# Fitting a nanobody to a PqqD family protein

A surface that mixes acidic side chains, greasy helix faces and a short strand poses an awkward chemical problem: a binder must cover the nonpolar parts while replacing the hydrogen bonds that the polar parts made with water. The target here was such a surface, on a PqqD family protein from Sphingobacterium. All structures and binding changes below were predicted by a computational model, not measured.

Target sequence: MRTLRQDLVLRKVGDDYIMVDPGQGMVDLSKVHTLNETAAWLWENLTGKDVTVERVAGLLCERFEVTQERATSDALALIREFEVAGLFEA

Starting nanobody: QVQLVESGGGLVQAGGSLRLSCAASGSIFSYYTMGWYRQAPGKERELVAAILAYGRIKYADSVKGRFTISRDNAKNTVYLQMNSLKPEDTAVYYCNFNPSFIISGSSDEYNYWGKGTPVTVSS

Folding the sequences together gives this model.
Amino acid sequence: MRTLRQDLVLRKVGDDYIMVDPGQGMVDLSKVHTLNETAAWLWENLTGKDVTVERVAGLLCERFEVTQERATSDALALIREFEVAGLFEA
Amino acid sequence: QVQLVESGGGLVQAGGSLRLSCAASGSIFSYYTMGWYRQAPGKERELVAAILAYGRIKYADSVKGRFTISRDNAKNTVYLQMNSLKPEDTAVYYCNFNPSFIISGSSDEYNYWGKGTPVTVSS
Repeated sequence: MRTLRQDLVLRKVGDDYIMVDPGQGMVDLSKVHTLNETAAWLWENLTGKDVTVERVAGLLCERFEVTQERATSDALALIREFEVAGLFEA
Repeated sequence: QVQLVESGGGLVQAGGSLRLSCAASGSIFSYYTMGWYRQAPGKERELVAAILAYGRIKYADSVKGRFTISRDNAKNTVYLQMNSLKPEDTAVYYCNFNPSFIISGSSDEYNYWGKGTPVTVSS
């Protein structure tokens, strides 16, 4: 089971979506991640849910005019980027 | 891999109009940020217009009210309608696509650029 970290805060600053880790303190800006609008929307719609390739691809297909194949490829990329960035619970 | 091909540039007199096109191929989706940048000789590349993931549009202040960005998702094509052109709009115009979901840090590796289309606005 893979879930988003519930201790992270997503904030909109101007046109940017910034992921803040309050446990790391506000002074370490190297730990701040900026999400694009699609990633921010996915964050909001995945919070509290099991994050699977199928669920992410389904959300992308509902929101955008994309094929299932393209949505699956992007879902894999999103999950990998979130993993590398430490956005999932351990 | 994503390939971006710009077209529609050329020579135009001040006050005229041009329509730029950027056709995208490969694994590109309409929810990603796409945009137009320009670079005049001896200057840094600057943002002109962008369509963000949810269709939000952003313009440089210098082009607001004169330029319009749009997207045709069926053709994977983004357009830049440039009206009331001025000599200071003279530049090479580049299409840009950034598929990264997390855009801080080392995003240059996933930042795709076209070859550019030159626009010259004569006085």

Residues are numbered sequentially along each chain, not by an antibody scheme. The starting nanobody, which could not be placed reliably on the target, served as the first running best.

## Y32→T, A53→W and Y54→V

Carrying Y32→T in CDR1 with A53→W and Y54→V in CDR2, the binder was predicted to bind worse than the running best. Two tyrosines went and a bulky indole arrived, but the placement stayed uncertain, so no contact could explain the decline.

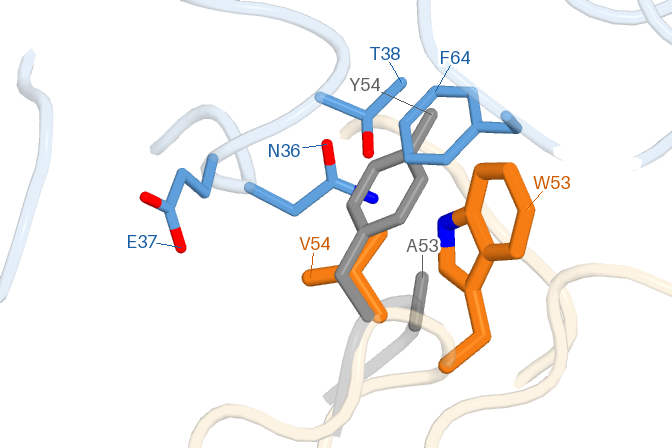
Y54→V and A53→W near target N36, E37, T38 and F64, with the old binder overlaid on the new pose; close-ups show old side chains in gray, new ones in orange and target residues in blue. In every panel, a dashed line is a polar contact in that particular model; the description keeps to bonds found in a majority of the models.

## F29→W and S30→Y

Introducing F29→W and S30→Y into CDR1 left predicted affinity about unchanged. This design did settle into a pose, with W29 against target S73 and Y30 against target V66 and R70, but those contacts brought no clear advantage and the pair was not kept.

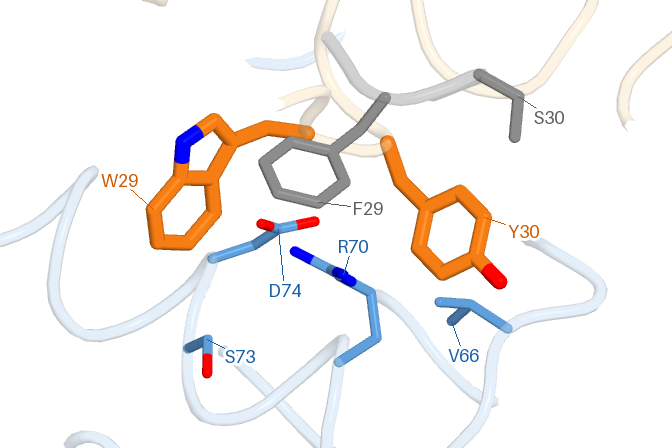
S30→Y and F29→W near target V66, R70, S73 and D74, with the old binder overlaid on the new pose.

## I103→T

When I103→T was introduced into CDR3, modelled binding held steady. T103 formed a backbone-to-backbone hydrogen bond with target T34, a bond that needs no particular side chain. The running best kept its isoleucine.

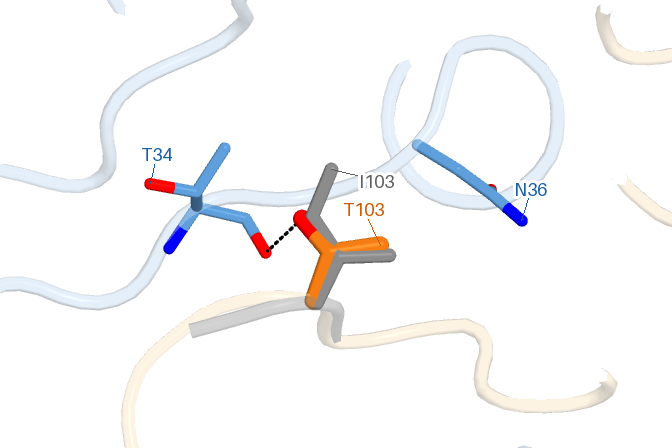
I103→T beside target T34 and N36.

## I28→F and F29→M

The predicted consequence of I28→F and F29→M was preserved binding. Moving the aromatic ring one place along CDR1 left the pose unresolved, and neither substitution was retained.

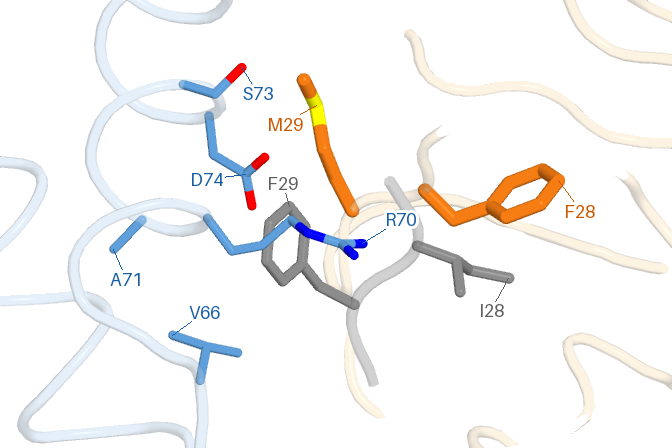
F29→M and I28→F near target V66, R70, A71, S73 and D74.

## S106→D

With S106→D in CDR3, the binder performed like the running best in the model. The added negative charge had no identifiable partner, since the docking remained uncertain.

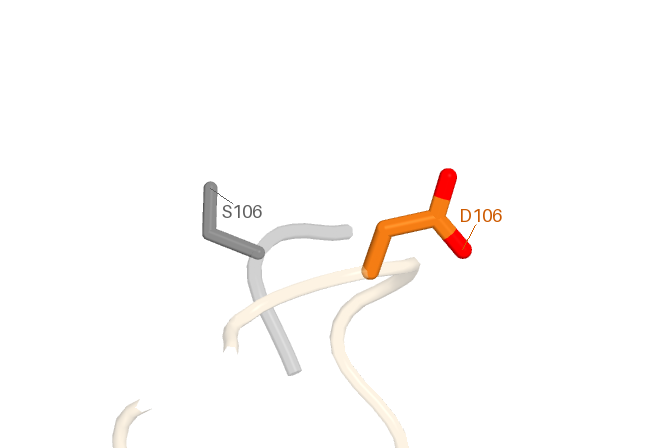
S106→D, with the old binder overlaid on the new pose and no target residue close enough to draw.

## F29→W

Carrying F29→W alone, the binder was expected to bind like the running best. Without Y30 beside it, the larger CDR1 ring did not yield a dependable pose.

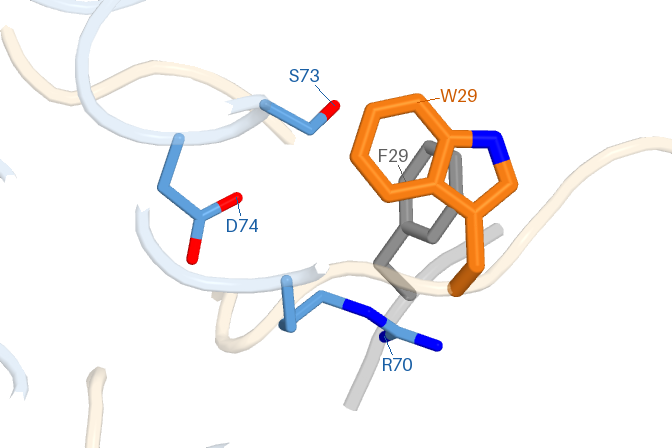
F29→W near target R70, S73 and D74, with the old binder overlaid on the new pose.

## Y32→T

Introducing Y32→T alone into CDR1 left computed affinity about where it was, and the pose still undefined. This suggested that the earlier triple's decline involved its CDR2 substitutions. The starting sequence remained the running best.

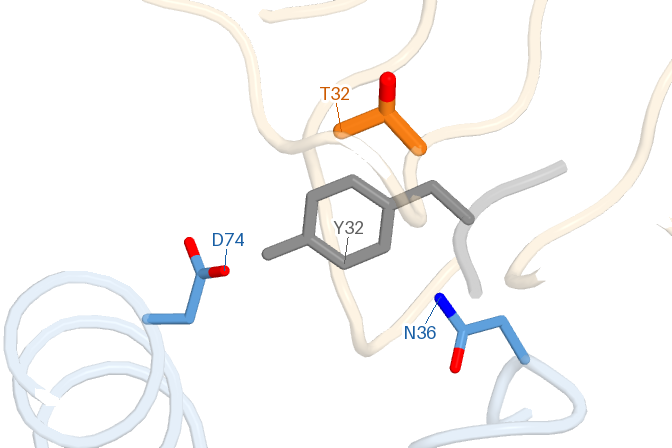
Y32→T near target N36 and D74.

## F101→W

When F101→W was introduced into CDR3, predicted binding improved greatly. A defined pose emerged, with W101 nestled among target helix residues T38, A39, L42, L60, D74, A77, L78 and E81. Its backbone hydrogen-bonded to the backbone of target N36 and to E81, while its side chain bonded to the backbone of D74.

Tryptophan offers a broader nonpolar face than phenylalanine, plus a ring NH that can donate a hydrogen bond. This pocket probably rewarded both. The design became the running best.

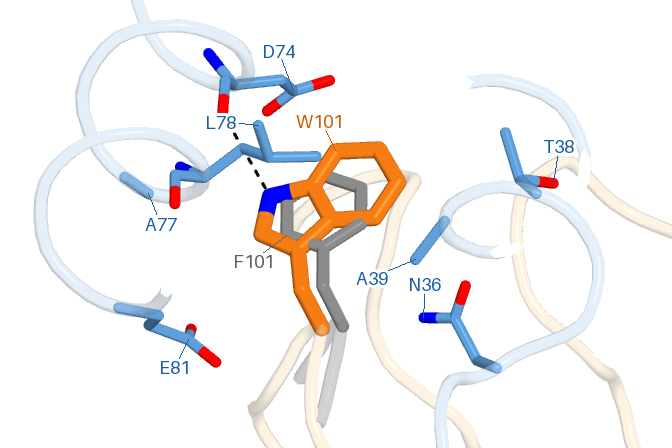
F101→W among target N36, T38, A39, D74, A77, L78 and E81.

## I103→T, alongside W101

The modelled consequence of I103→T in this new background was preserved binding. The backbone bond to target T34 survived, while isoleucine's packing against T34 and N36 disappeared. Binder S104 gained a hydrogen bond to target H33, and binder A53 lost touch with N36. The backbone seemed to matter more here than the side chain's greasiness, and I103 stayed.

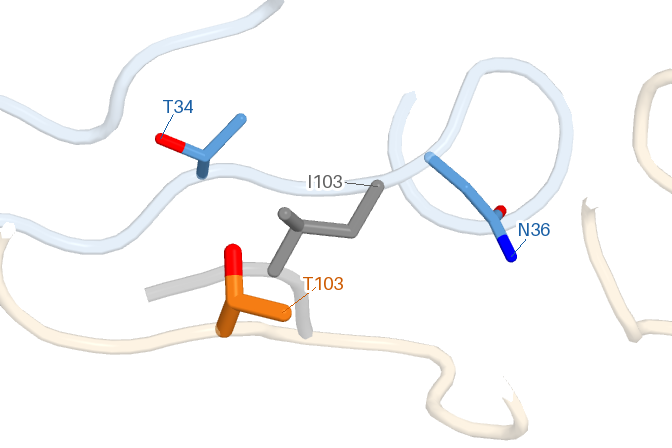
I103→T beside target T34 and N36.

## S104→G

With S104→G in CDR3, the binder underperformed the running best in the prediction. Serine had only grazed target V32 and T34, and glycine made no lasting contact. Binder Y31 and A53 lost their contacts with target N36, and the salt bridge to target D15 passed from binder K58 to R56. Glycine's flexibility may have loosened the loop; it was not kept.

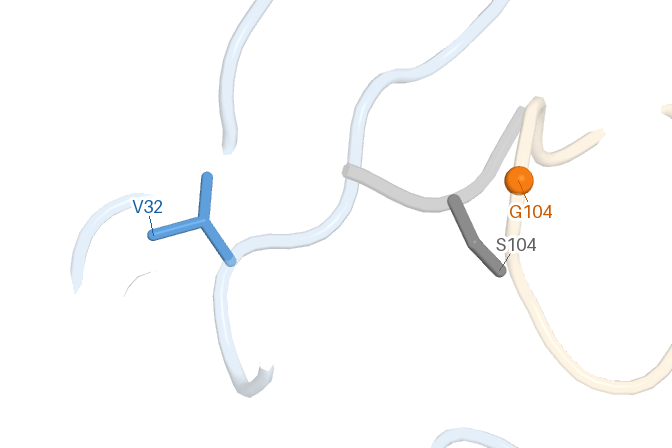
S104→G near target V32.

## I57→L and S104→T

Carrying I57→L in CDR2 and S104→T in CDR3, the binder was predicted to bind better than the running best. Position 57 had no stable target contact either way. T104 rested against target K31 and H33 and hydrogen-bonded to H33, although binder I103 lost its packing with T34 and N36.

Threonine keeps serine's hydroxyl and adds a branch that favors extended backbone, making it the likelier contributor, though it was never tested alone. Both substitutions were carried forward.

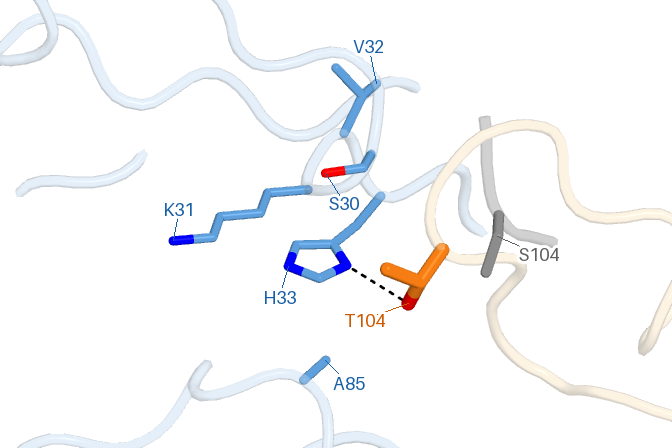
S104→T near target S30, K31, V32, H33 and A85.

## A53→S

Introducing A53→S into CDR2 increased predicted affinity. Alanine had merely brushed target N36 and T38, whereas serine hydrogen-bonded to both the backbone and side chain of T38. A small hydroxyl apparently suited this polar spot near the start of a helix, outweighing binder T104's lost contact with target K31. S53 joined the running best.

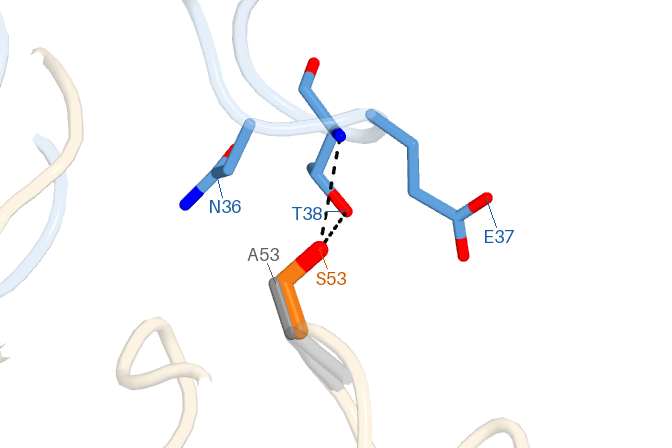
A53→S beside target N36, E37 and T38.

## F29→Y, I102→L and G105→L

When F29→Y in CDR1 was introduced with I102→L and G105→L in CDR3, computed binding improved. Y29 made only glancing contact with target R70, where phenylalanine had leaned on it. L102 kept isoleucine's contacts with target H33, L35, E81 and F82 and also reached A85.

Where glycine had skimmed target V32, L105 lay against it and paired with its backbone. Binder T104 now touched target S30, and binder S106 touched and backbone-paired with target L29. Longer backbone pairing plausibly helped, but no single substitution could be credited. All three were kept.

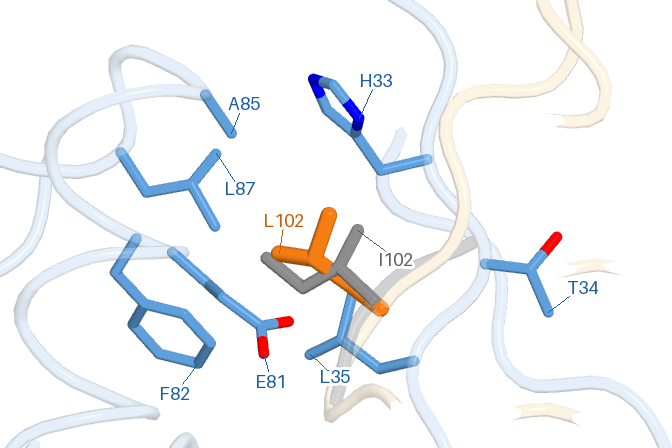
I102→L among target H33, T34, L35, E81, F82, A85 and L87.

## S53→M, W101→F and S106→D

The predicted consequence of S53→M in CDR2 with W101→F and S106→D in CDR3 was greatly weakened binding. M53 touched target T38 without serine's hydrogen bonds. F101 stayed in the pocket but no longer reached target L42 and L60 or bonded to the D74 backbone. D106 still touched target L29 but lost serine's hydrogen bonds to L29 and S30.

The earlier single substitutions made positions 101 and 53 likely culprits, though this design could not apportion the loss. It was dropped.

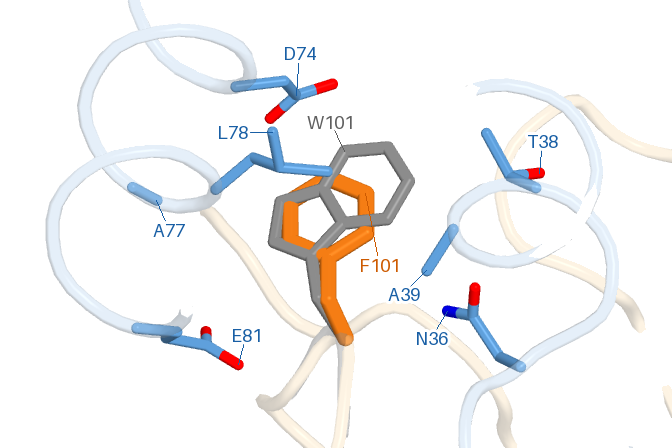
W101→F among target N36, T38, A39, D74, A77, L78 and E81.

## Y54→T

With Y54→T in CDR2, the binder fell far short of the running best in the model. Tyrosine had covered target T38, L60, F64 and V66 while hydrogen-bonding to D74. Threonine instead touched and bonded to target E37, and the pose shifted.

Binder Y29 and Y31 found new contacts, but binder K58 lost its salt bridge to target D15, and binder L102 left A85. Threonine was probably too short to span the nonpolar patch, as valine may have been earlier. Y54 stayed.

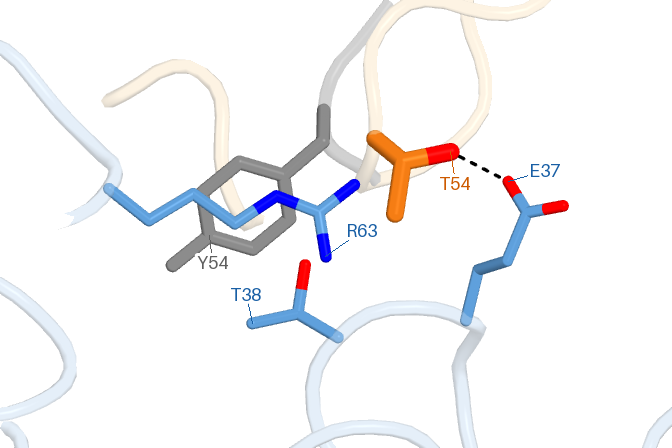
Y54→T near target E37, T38 and R63, with the old binder overlaid on the new pose.

## I103→F

Carrying I103→F in CDR3, the binder was expected to bind worse than the running best. The ring added contact with target T34 and the backbone bond persisted, but binder S100, L102 and T104 lost contacts with target N36, A85 and S30, respectively. Isoleucine and threonine both branch close to the backbone and may hold this stretch in shape better than phenylalanine. I103 was retained.

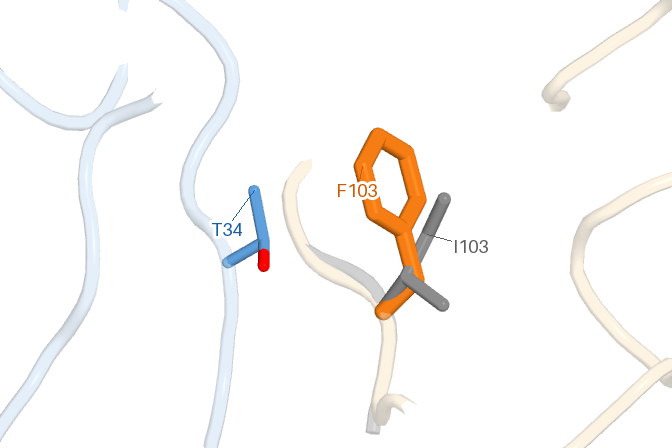
I103→F beside target T34.

## R56→N

Introducing R56→N into CDR2 sharply decreased predicted affinity. Arginine's salt bridge with target E37 became a hydrogen bond from a neutral side chain, and binder L52 lost its contact with E37. New contacts between binder S53 and target N36 did not compensate. The likeliest reason was the loss of a positive charge facing an acidic surface, and R56 stayed.

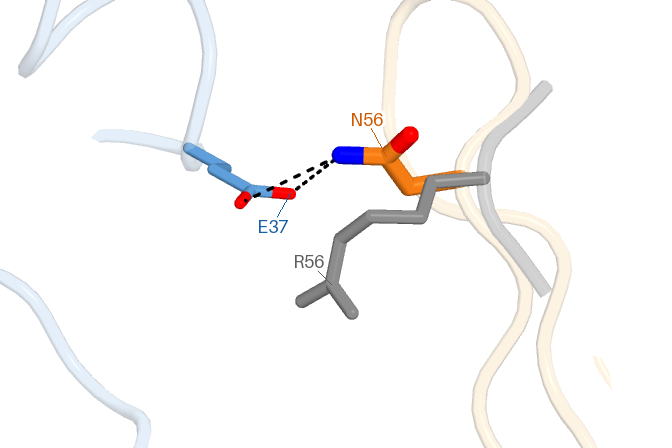
R56→N beside target E37.

## What this target wants from a binder

The best design overall carried F29→Y, A53→S, I57→L, F101→W, I102→L, S104→T and G105→L. It had a confidently modelled interface and was predicted to bind far better than the start.

Final sequence: QVQLVESGGGLVQAGGSLRLSCAASGSIYSYYTMGWYRQAPGKERELVAAILSYGRLKYADSVKGRFTISRDNAKNTVYLQMNSLKPEDTAVYYCNFNPSWLITLSSDEYNYWGKGTPVTVSS

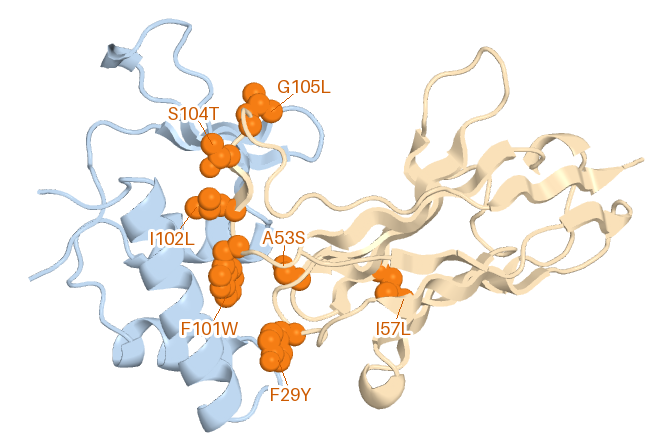
The final complex, with the target in pale blue, the binder in pale orange and side chains that differ from the start as orange spheres.

In CDR3, the predictions favored tryptophan at 101, filling the pocket between helices and bonding to the target's D74 backbone. They favored an extended run after it, pairing with the backbone of target T34, V32 and L29. That run did well with nonpolar leucines at 102 and 105 and threonine at 104, all introduced alongside other substitutions, and with isoleucine or threonine at 103.

In CDR2, they favored a small hydroxyl at 53 for target T38, tyrosine at 54 for the nonpolar patch and D74, and a positive charge at 56 for E37. Binder K58 supplied another salt bridge, to target D15, though it was never varied. In CDR1, Y31 contacted target N36, D74 and A77, while substitutions confined to that loop, all tried before the pose was established, brought no gain.

The predictions argued against shrinking 101 or 54, neutralizing 56, placing phenylalanine at 103 or glycine at 104, and, less certainly, adding bulk at 53.